The starting design is a nanobody that sits with all three CDR loops against its target, the ribosomal silencing factor RsfS from Gammaproteobacteria. All structures and outcomes here are computed predictions about the interface, not measurements.

Target sequence: MLREELKDFLADKADDMKAENIQIINVEGKSNVTDFMIVCTGTSKRHVASIAEHASEEVKKMGMDPLAMDGEEQGEWVILDMGTSMLHVMQEEQRELYQLEKLWG

Starting nanobody: QVQLVESGGGLVQAGGSLRLSCAASRSILGMLLIGWYRQAPGKQRELVADIMSNGSLIYADSVKGRFTIARDNAKNTAYLQMNSLKPEDTAVYYCNALNLGRGARWLWGQGTQVTVSS

Co-folded model of the target and the binder:
């Protein structure tokens, strides 16, 4: 799967699980860790974890291996690191507090 | 692997002050955030304060005006100055950070006890 397709695939899989306020942030040249950040919101600890788990399972079905997934036990802010794209799944409280979109704006 | 080590906890009378330190074993420049959570007996862990990589400061409402978070990048250390301490601030205080390097992950310290006597 191409890099440009991966970011859209992650957003689509978050949408499958009814993630809210899905944003794709191009961080090429702004971050040394990835090219795209996909930020979305879940409504509960369980919902946040389920969004990240679904995305992880779907990329594995496509033959890709995540570099990491972490934060699932707390369910406040889960990260799925795919290398060229990184999915951030946050509860609304964390989404509003941290305003990730502004870090690379 | 980066380790976070807290220090500075202890017993203090209400109205007193403490300064907590969180020393990282490697540079904190690569961390999206570094900050503090606390957990009182029988309660869920709660955010106290965070400092973001862009310098933005986040405080829980219960500590605003009393606690100040800062970082010293040269020493790879974050600090929490706690003033006007109340018995309700009694908890184990945990340093935490989000490292976005290859294989992004959450980091947690071991915790340091803060006890505020009435």
């Amino acid at each position: 799967m191409l890099r440009e397709e991966l970011k859209d695939f992650l957003a689509d899989k978050a949408d499958d699980m009814k993630a809210e306020n899905i944003q794709i942030i191009n961080v090429e040249g702004k971050s040394n860790v990835t090219d795209f950040m996909i930020v979305c919101t879940g409504t509960s600890k369980r919902h946040v974890a389920s969004i990240a788990e679904h995305a992880s399972e779907e990329v594995k079905k496509m033959g890709m291996d995540p570099l990491a997934m972490d934060g699932e036990e707390q369910g406040e802010w889960v990260i799925l690191d795919m290398g060229t794209s990184m999915l951030h799944v946050m509860q609304e409280e964390q989404r509003e507090l941290y305003q990730l979109e502004k870090l690379w704006g | 692997q980066v380790q976070l080590v807290e220090s500075g906890g202890g017993l203090v009378q209400a109205g007193g002050s403490l300064r907590l330190s969180c020393a990282a074993s490697r540079s904190i420049l690569g961390m999206l955030l570094i900050g503090w959570y606390r957990q009182a007996p029988g309660k869920q862990r709660e955010l106290v304060a965070d400092i973001m990589s862009n310098g933005s400061l986040i405080y829980a409402d219960s500590v605003k005006g009393r606690f100040t978070i800062a970082r010293d990048n040269a020493k790879n250390t974050a600090y929490l100055q706690m003033n006007s301490l109340k018995p309700e601030d009694t908890a184990v205080y945990y340093c935490n950070a989000l490292n976005l390097g290859r294989g992004a992950r959450w980091l947690w310290g071991q915790g340091t006890q803060v006890t505020v006597s009435s």

Numbering is sequential along each chain, not by an antibody scheme. The binder's CDR1 rests on target W77, Y98, L103 and W104, while CDR2 covers target L97, Y98 and L103. CDR3 lies across the target's strands, hydrogen bonding to its D70, W77 and D81. Replacements always name binder residues, and each variant is made from the working design, the best so far, and compared with it.

We begin with L100N+G101S in CDR3. Binder L100 rests on target V33, and G101 grazes target V33 and D81. Predicted affinity is greatly diminished. N100 still meets target V33, S101 makes no lasting contact, and binder L98 loses target W77. A polar amide may suit this greasy patch poorly, though the serine could also be responsible.

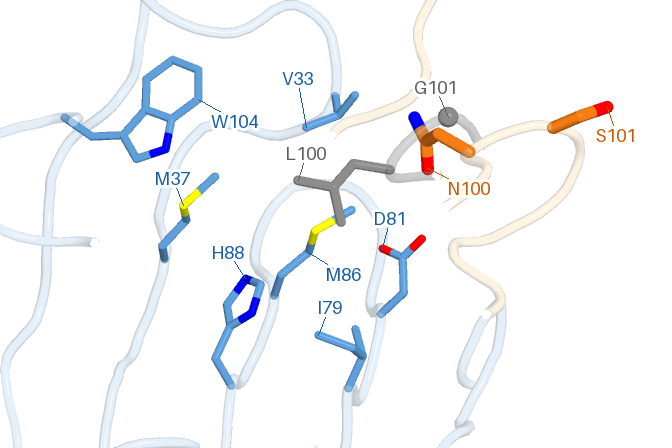
L100N+G101S near target V33, M37, I79 and D81, with old side chains gray, new ones orange and target residues blue. In every panel, a dashed line is a polar contact in that particular model; only those that persist from model to model count as bonds in the text.

L100W puts a large aromatic ring in place of the same leucine beside target V33. Its predicted binding is weaker than the working design's. W100 keeps V33 and reaches target M37, M86 and W104, but binder L32 loses target L103. The bulk perhaps disturbs neighboring packing: touching more residues need not mean fitting better.

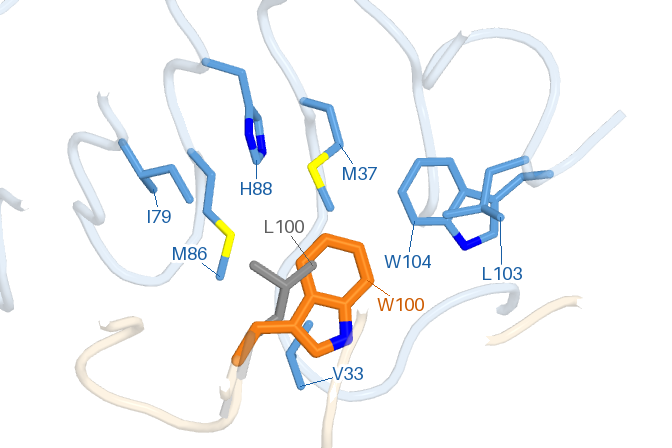
L100W among target V33, M37, M86 and W104.

R105K exchanges one positive side chain for another where the arginine lies against target D70. Our model estimates that it boosts binding, so it enters the working design. K105 only brushes D70, while binder L100 gains target W104. The benefit may be indirect, with the slimmer lysine letting CDR3 settle differently.

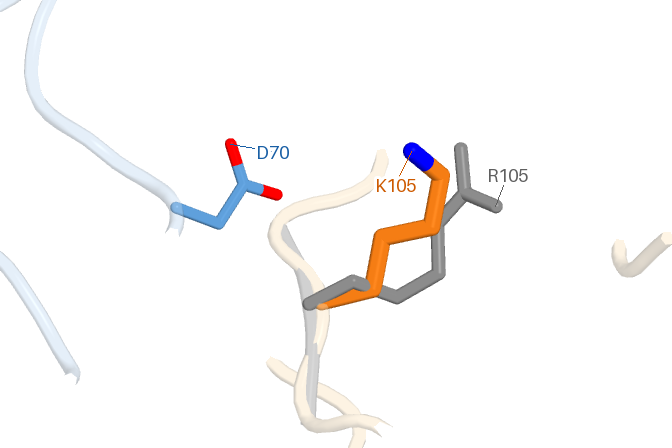
R105K beside target D70.

In CDR2 we meet N54D+S56T. Binder N54 touches target L103, and S56 has no consistent partner. The modelled grip tightens, and both replacements are carried forward. D54 still touches L103 and T56 stays clear of the target, so the contacts explain little and neither replacement can be credited alone.

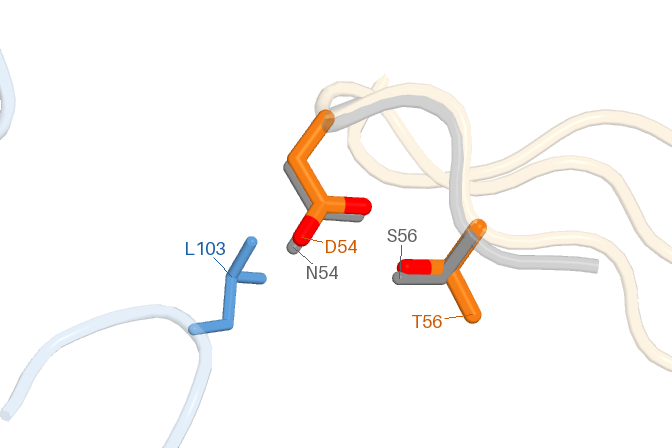
N54D+S56T with target L103.

G30D adds an acidic side chain in CDR1, where the glycine has no regular contact with the target. Predicted affinity is about the same, and the working design keeps G30. The aspartate finds no partner either, which probably explains the indifference. Binder L100 loses a contact with target H88 at no evident cost.

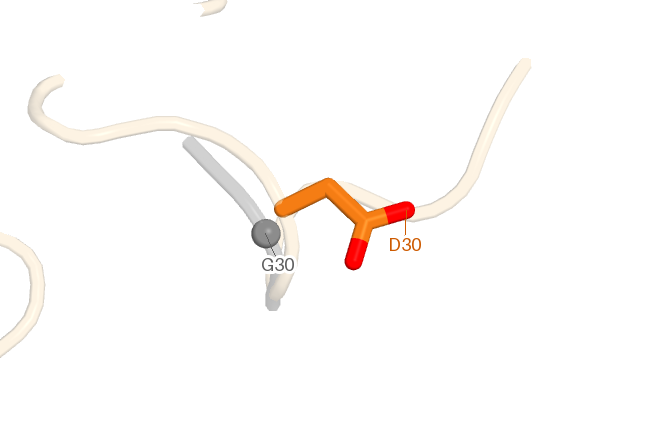
G30D, with no target residue close enough to be drawn.

D54K+L98F reverses a charge beside target L103 and enlarges the binder leucine lying on target W77 and I79. Binding is predicted to be far weaker. The variant cannot be placed reliably on the target, so we have no new contacts to read. Either the ring's bulk or the positive charge could be at fault.

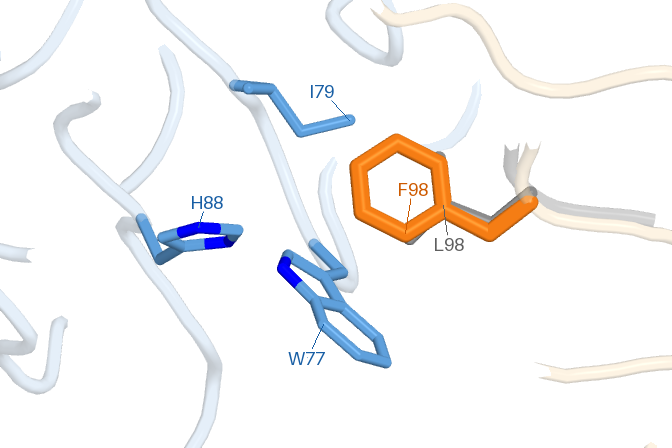
L98F near target W77, I79 and H88.

L98I changes only the branching of that leucine on target W77 and I79. The model estimates that it diminishes binding. I98 keeps W77 but loses I79. Binder W106 gains target G71, but binder Y37 loses its hydrogen bond to target E76, and binder L100 loses target H88 and W104. Leucine's shape, beyond its hydrophobicity, seems to matter for spanning the two strand residues.

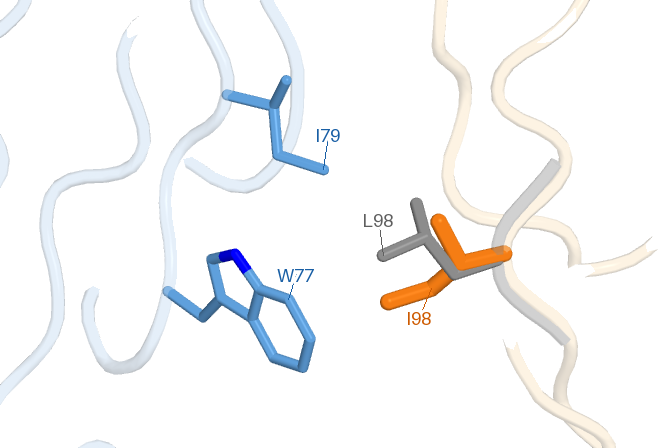
L98I against target W77 and I79.

R102G removes a CDR3 side chain that by now only skims target D81. The computed grip neither tightens nor loosens appreciably, and R102 stays. The glycine makes no lasting contact, and binder G103 loses its backbone hydrogen bond to target D81. Apparently neither the arginine nor that bond contributes much.

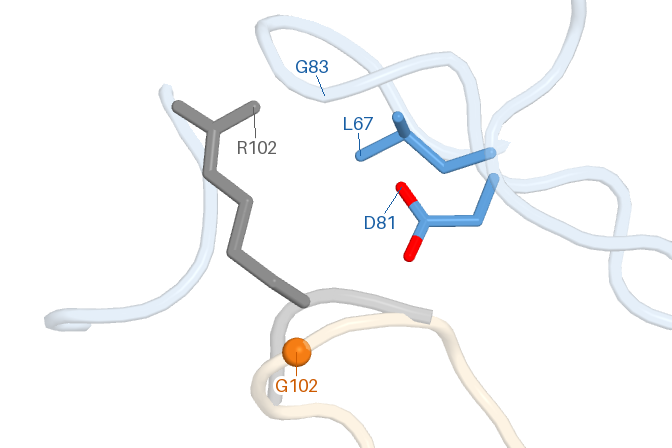
R102G near target L67, D81 and G83.

Now consider D54F+K105H+W106V. Binder D54 touches target L103, and K105 brushes target D70. Binder W106 lies against target D70 and W77, hydrogen bonding through its backbone to D70 and also to the backbone of W77. Predicted affinity falls sharply, and no trustworthy arrangement of the complex emerges. Valine can supply neither tryptophan's broad surface nor its ring NH, making it a plausible culprit, but the other replacements may share the blame.

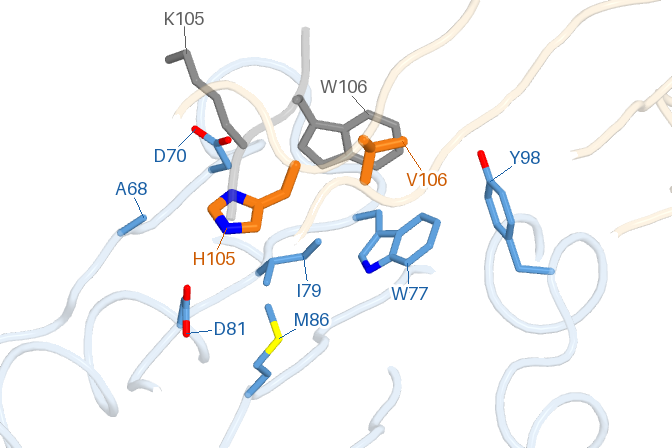
K105H and W106V near target D70, W77 and I79.

D50S shortens the CDR2 aspartate that both touches and hydrogen bonds to target Y98. Binding is expected to be much weaker than the working design's, and the model cannot settle on a binding position. A carboxylate is a good acceptor for a tyrosine hydroxyl, and the shorter, neutral serine probably cannot substitute. Here a single replacement isolates the effect.

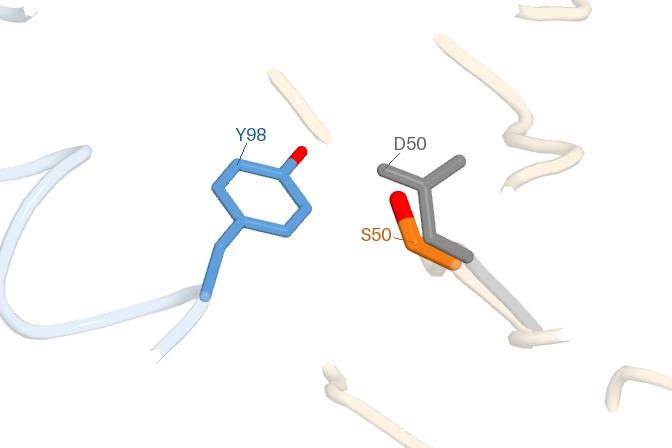
D50S beside target Y98, with the variant laid onto the working design's pose.

R102A returns to the arginine that skims target D81. Our model estimates little change in binding, and the working design stands. Alanine has no steady partner; binder G103 again loses its bond to target D81, and binder L100 loses target H88. As with glycine, the likely lesson is that this side chain is dispensable.

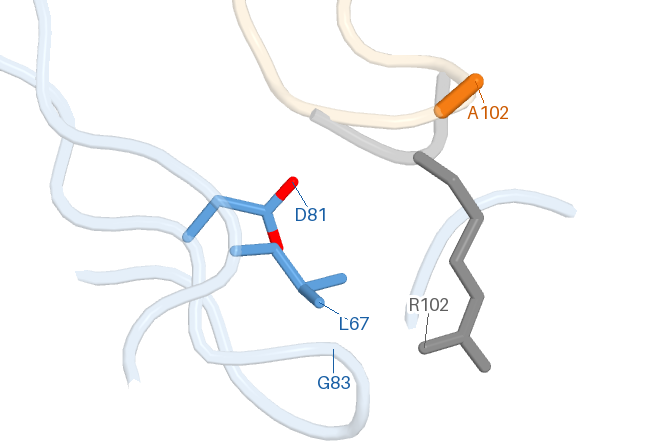
R102A near target L67, D81 and G83.

G30D+L33P+S53I spans CDR1 and CDR2. Binder G30 has no partner, L33 rests on target W77 and Y98, and S53 lightly touches target L103. The predicted grip tightens, and all three join the working design. D30 now meets target V33, P33 keeps both aromatic partners, and I53 lies against target W104. Binder L32 trades target W104 for target L100, and binder L100 loses target H88. In the framework, Y37 shifts its hydrogen bond from target E76 to target Y98, and L47 reaches target L97. Proline may stiffen CDR1 while isoleucine adds hydrophobic contact. G30D alone was neutral, but we cannot apportion the gain within this combination.

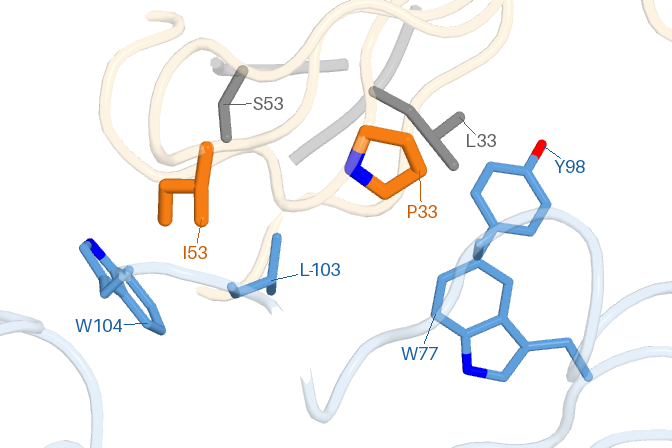
L33P and S53I with target W77, Y98, L103 and W104.

D30N+D50T removes negative charges from the binder, one beside target V33 and one hydrogen bonded to target Y98. Predicted affinity is much reduced, and the position of the nanobody becomes uncertain. D30N may contribute, but the result echoes D50S, suggesting that a small hydroxyl side chain cannot do the job of D50.

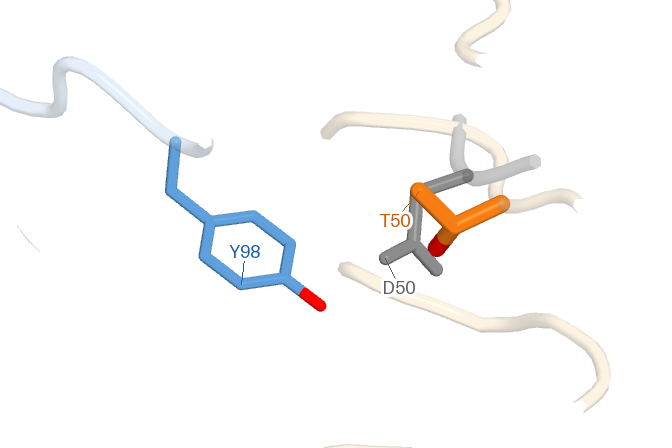
D50T beside target Y98.

L32R+I58M alters the binder leucine that contacts target W77 and L100, and the isoleucine on target helix residues L97 and Y98. Computed binding is far weaker, with no dependable placement on the target. Burying arginine's charge among hydrophobic residues is probably costly, although the more flexible methionine is not tested separately.

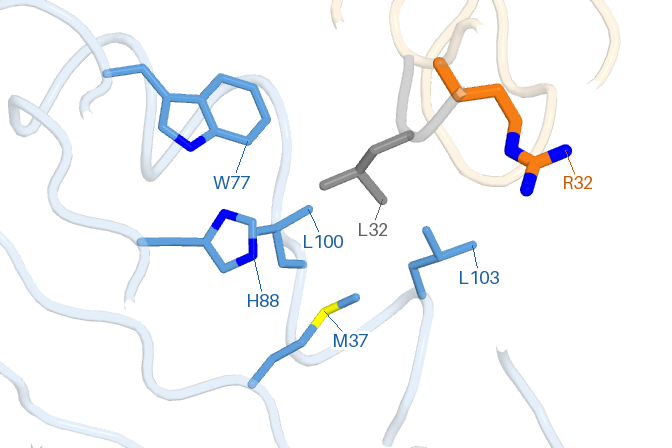
L32R among target M37, W77, H88, L100 and L103.

I58K+L100R+G101R introduces positive charges. Binder I58 covers target L97 and Y98, binder L100 contacts target V33 and M86, and G101 grazes target V33. The model estimates a large loss of binding and gives no convincing complex. Long, charged side chains likely suit these nonpolar patches poorly, though we cannot single one out.

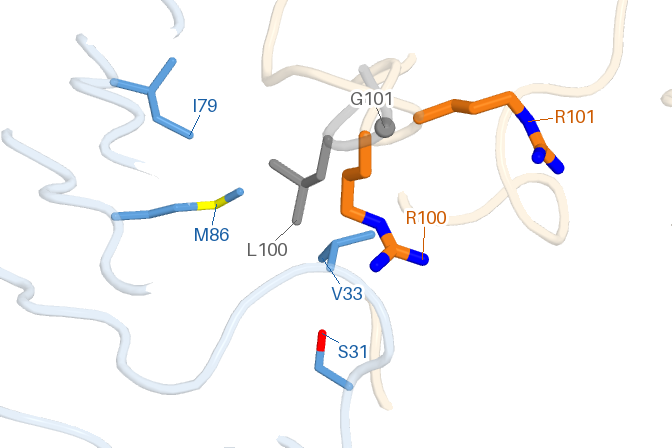
L100R and G101R near target S31, V33, I79 and M86, with the variant laid onto the working design's pose.

I53L moves a branch point in the isoleucine lying against target W104. The modelled grip loosens greatly. L53 makes no lasting contact. Binder L32 and L100 take up target W104, but binder L32 loses target W77 and L100, and binder Y37 loses its hydrogen bond to target Y98. Isoleucine's shape appears to support the arrangement of the wider interface.

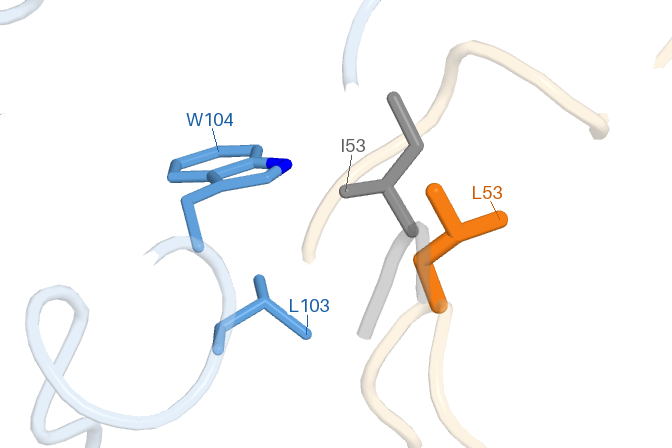
I53L near target L103 and W104.

The best design overall therefore carries G30D+L33P+S53I+N54D+S56T+R105K. It is predicted to bind far better than the start, and its interface is modelled with confidence.

Final nanobody: QVQLVESGGGLVQAGGSLRLSCAASRSILDMLPIGWYRQAPGKQRELVADIMIDGTLIYADSVKGRFTIARDNAKNTAYLQMNSLKPEDTAVYYCNALNLGRGAKWLWGQGTQVTVSS

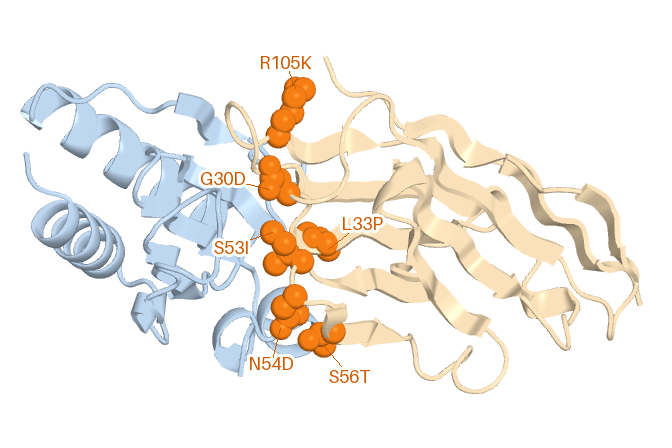
The final complex, with the target pale blue, the binder pale orange and side chains that differ from the start as orange spheres.

What does this target want? The predictions favor well-fitted hydrophobic side chains around its W77, Y98 and W104, secured by hydrogen bonds. Single replacements give the clearest evidence: binder position 50 favors aspartate for target Y98, position 53 isoleucine for target W104, position 98 leucine for target W77 and I79, and position 100 leucine for target V33 and M86. Lysine is preferred to arginine at binder position 105, while position 102 tolerates small residues.

With less certainty, because they were changed only in combinations, the predictions favor keeping binder L32 and P33 on target W77, D54 by target L103 and W104, I58 on target L97 and Y98, and W106 on target D70 and W77. The final model also has binder Y37 hydrogen bonded to target Y98, binder R45 in a salt bridge with target E76, and the backbone of binder A104 bonded to target D81. The predictions argue against putting charges on the hydrophobic contacts, adding aromatic bulk at binder position 100, trading D50 for a small hydroxyl residue, or treating leucine and isoleucine as interchangeable.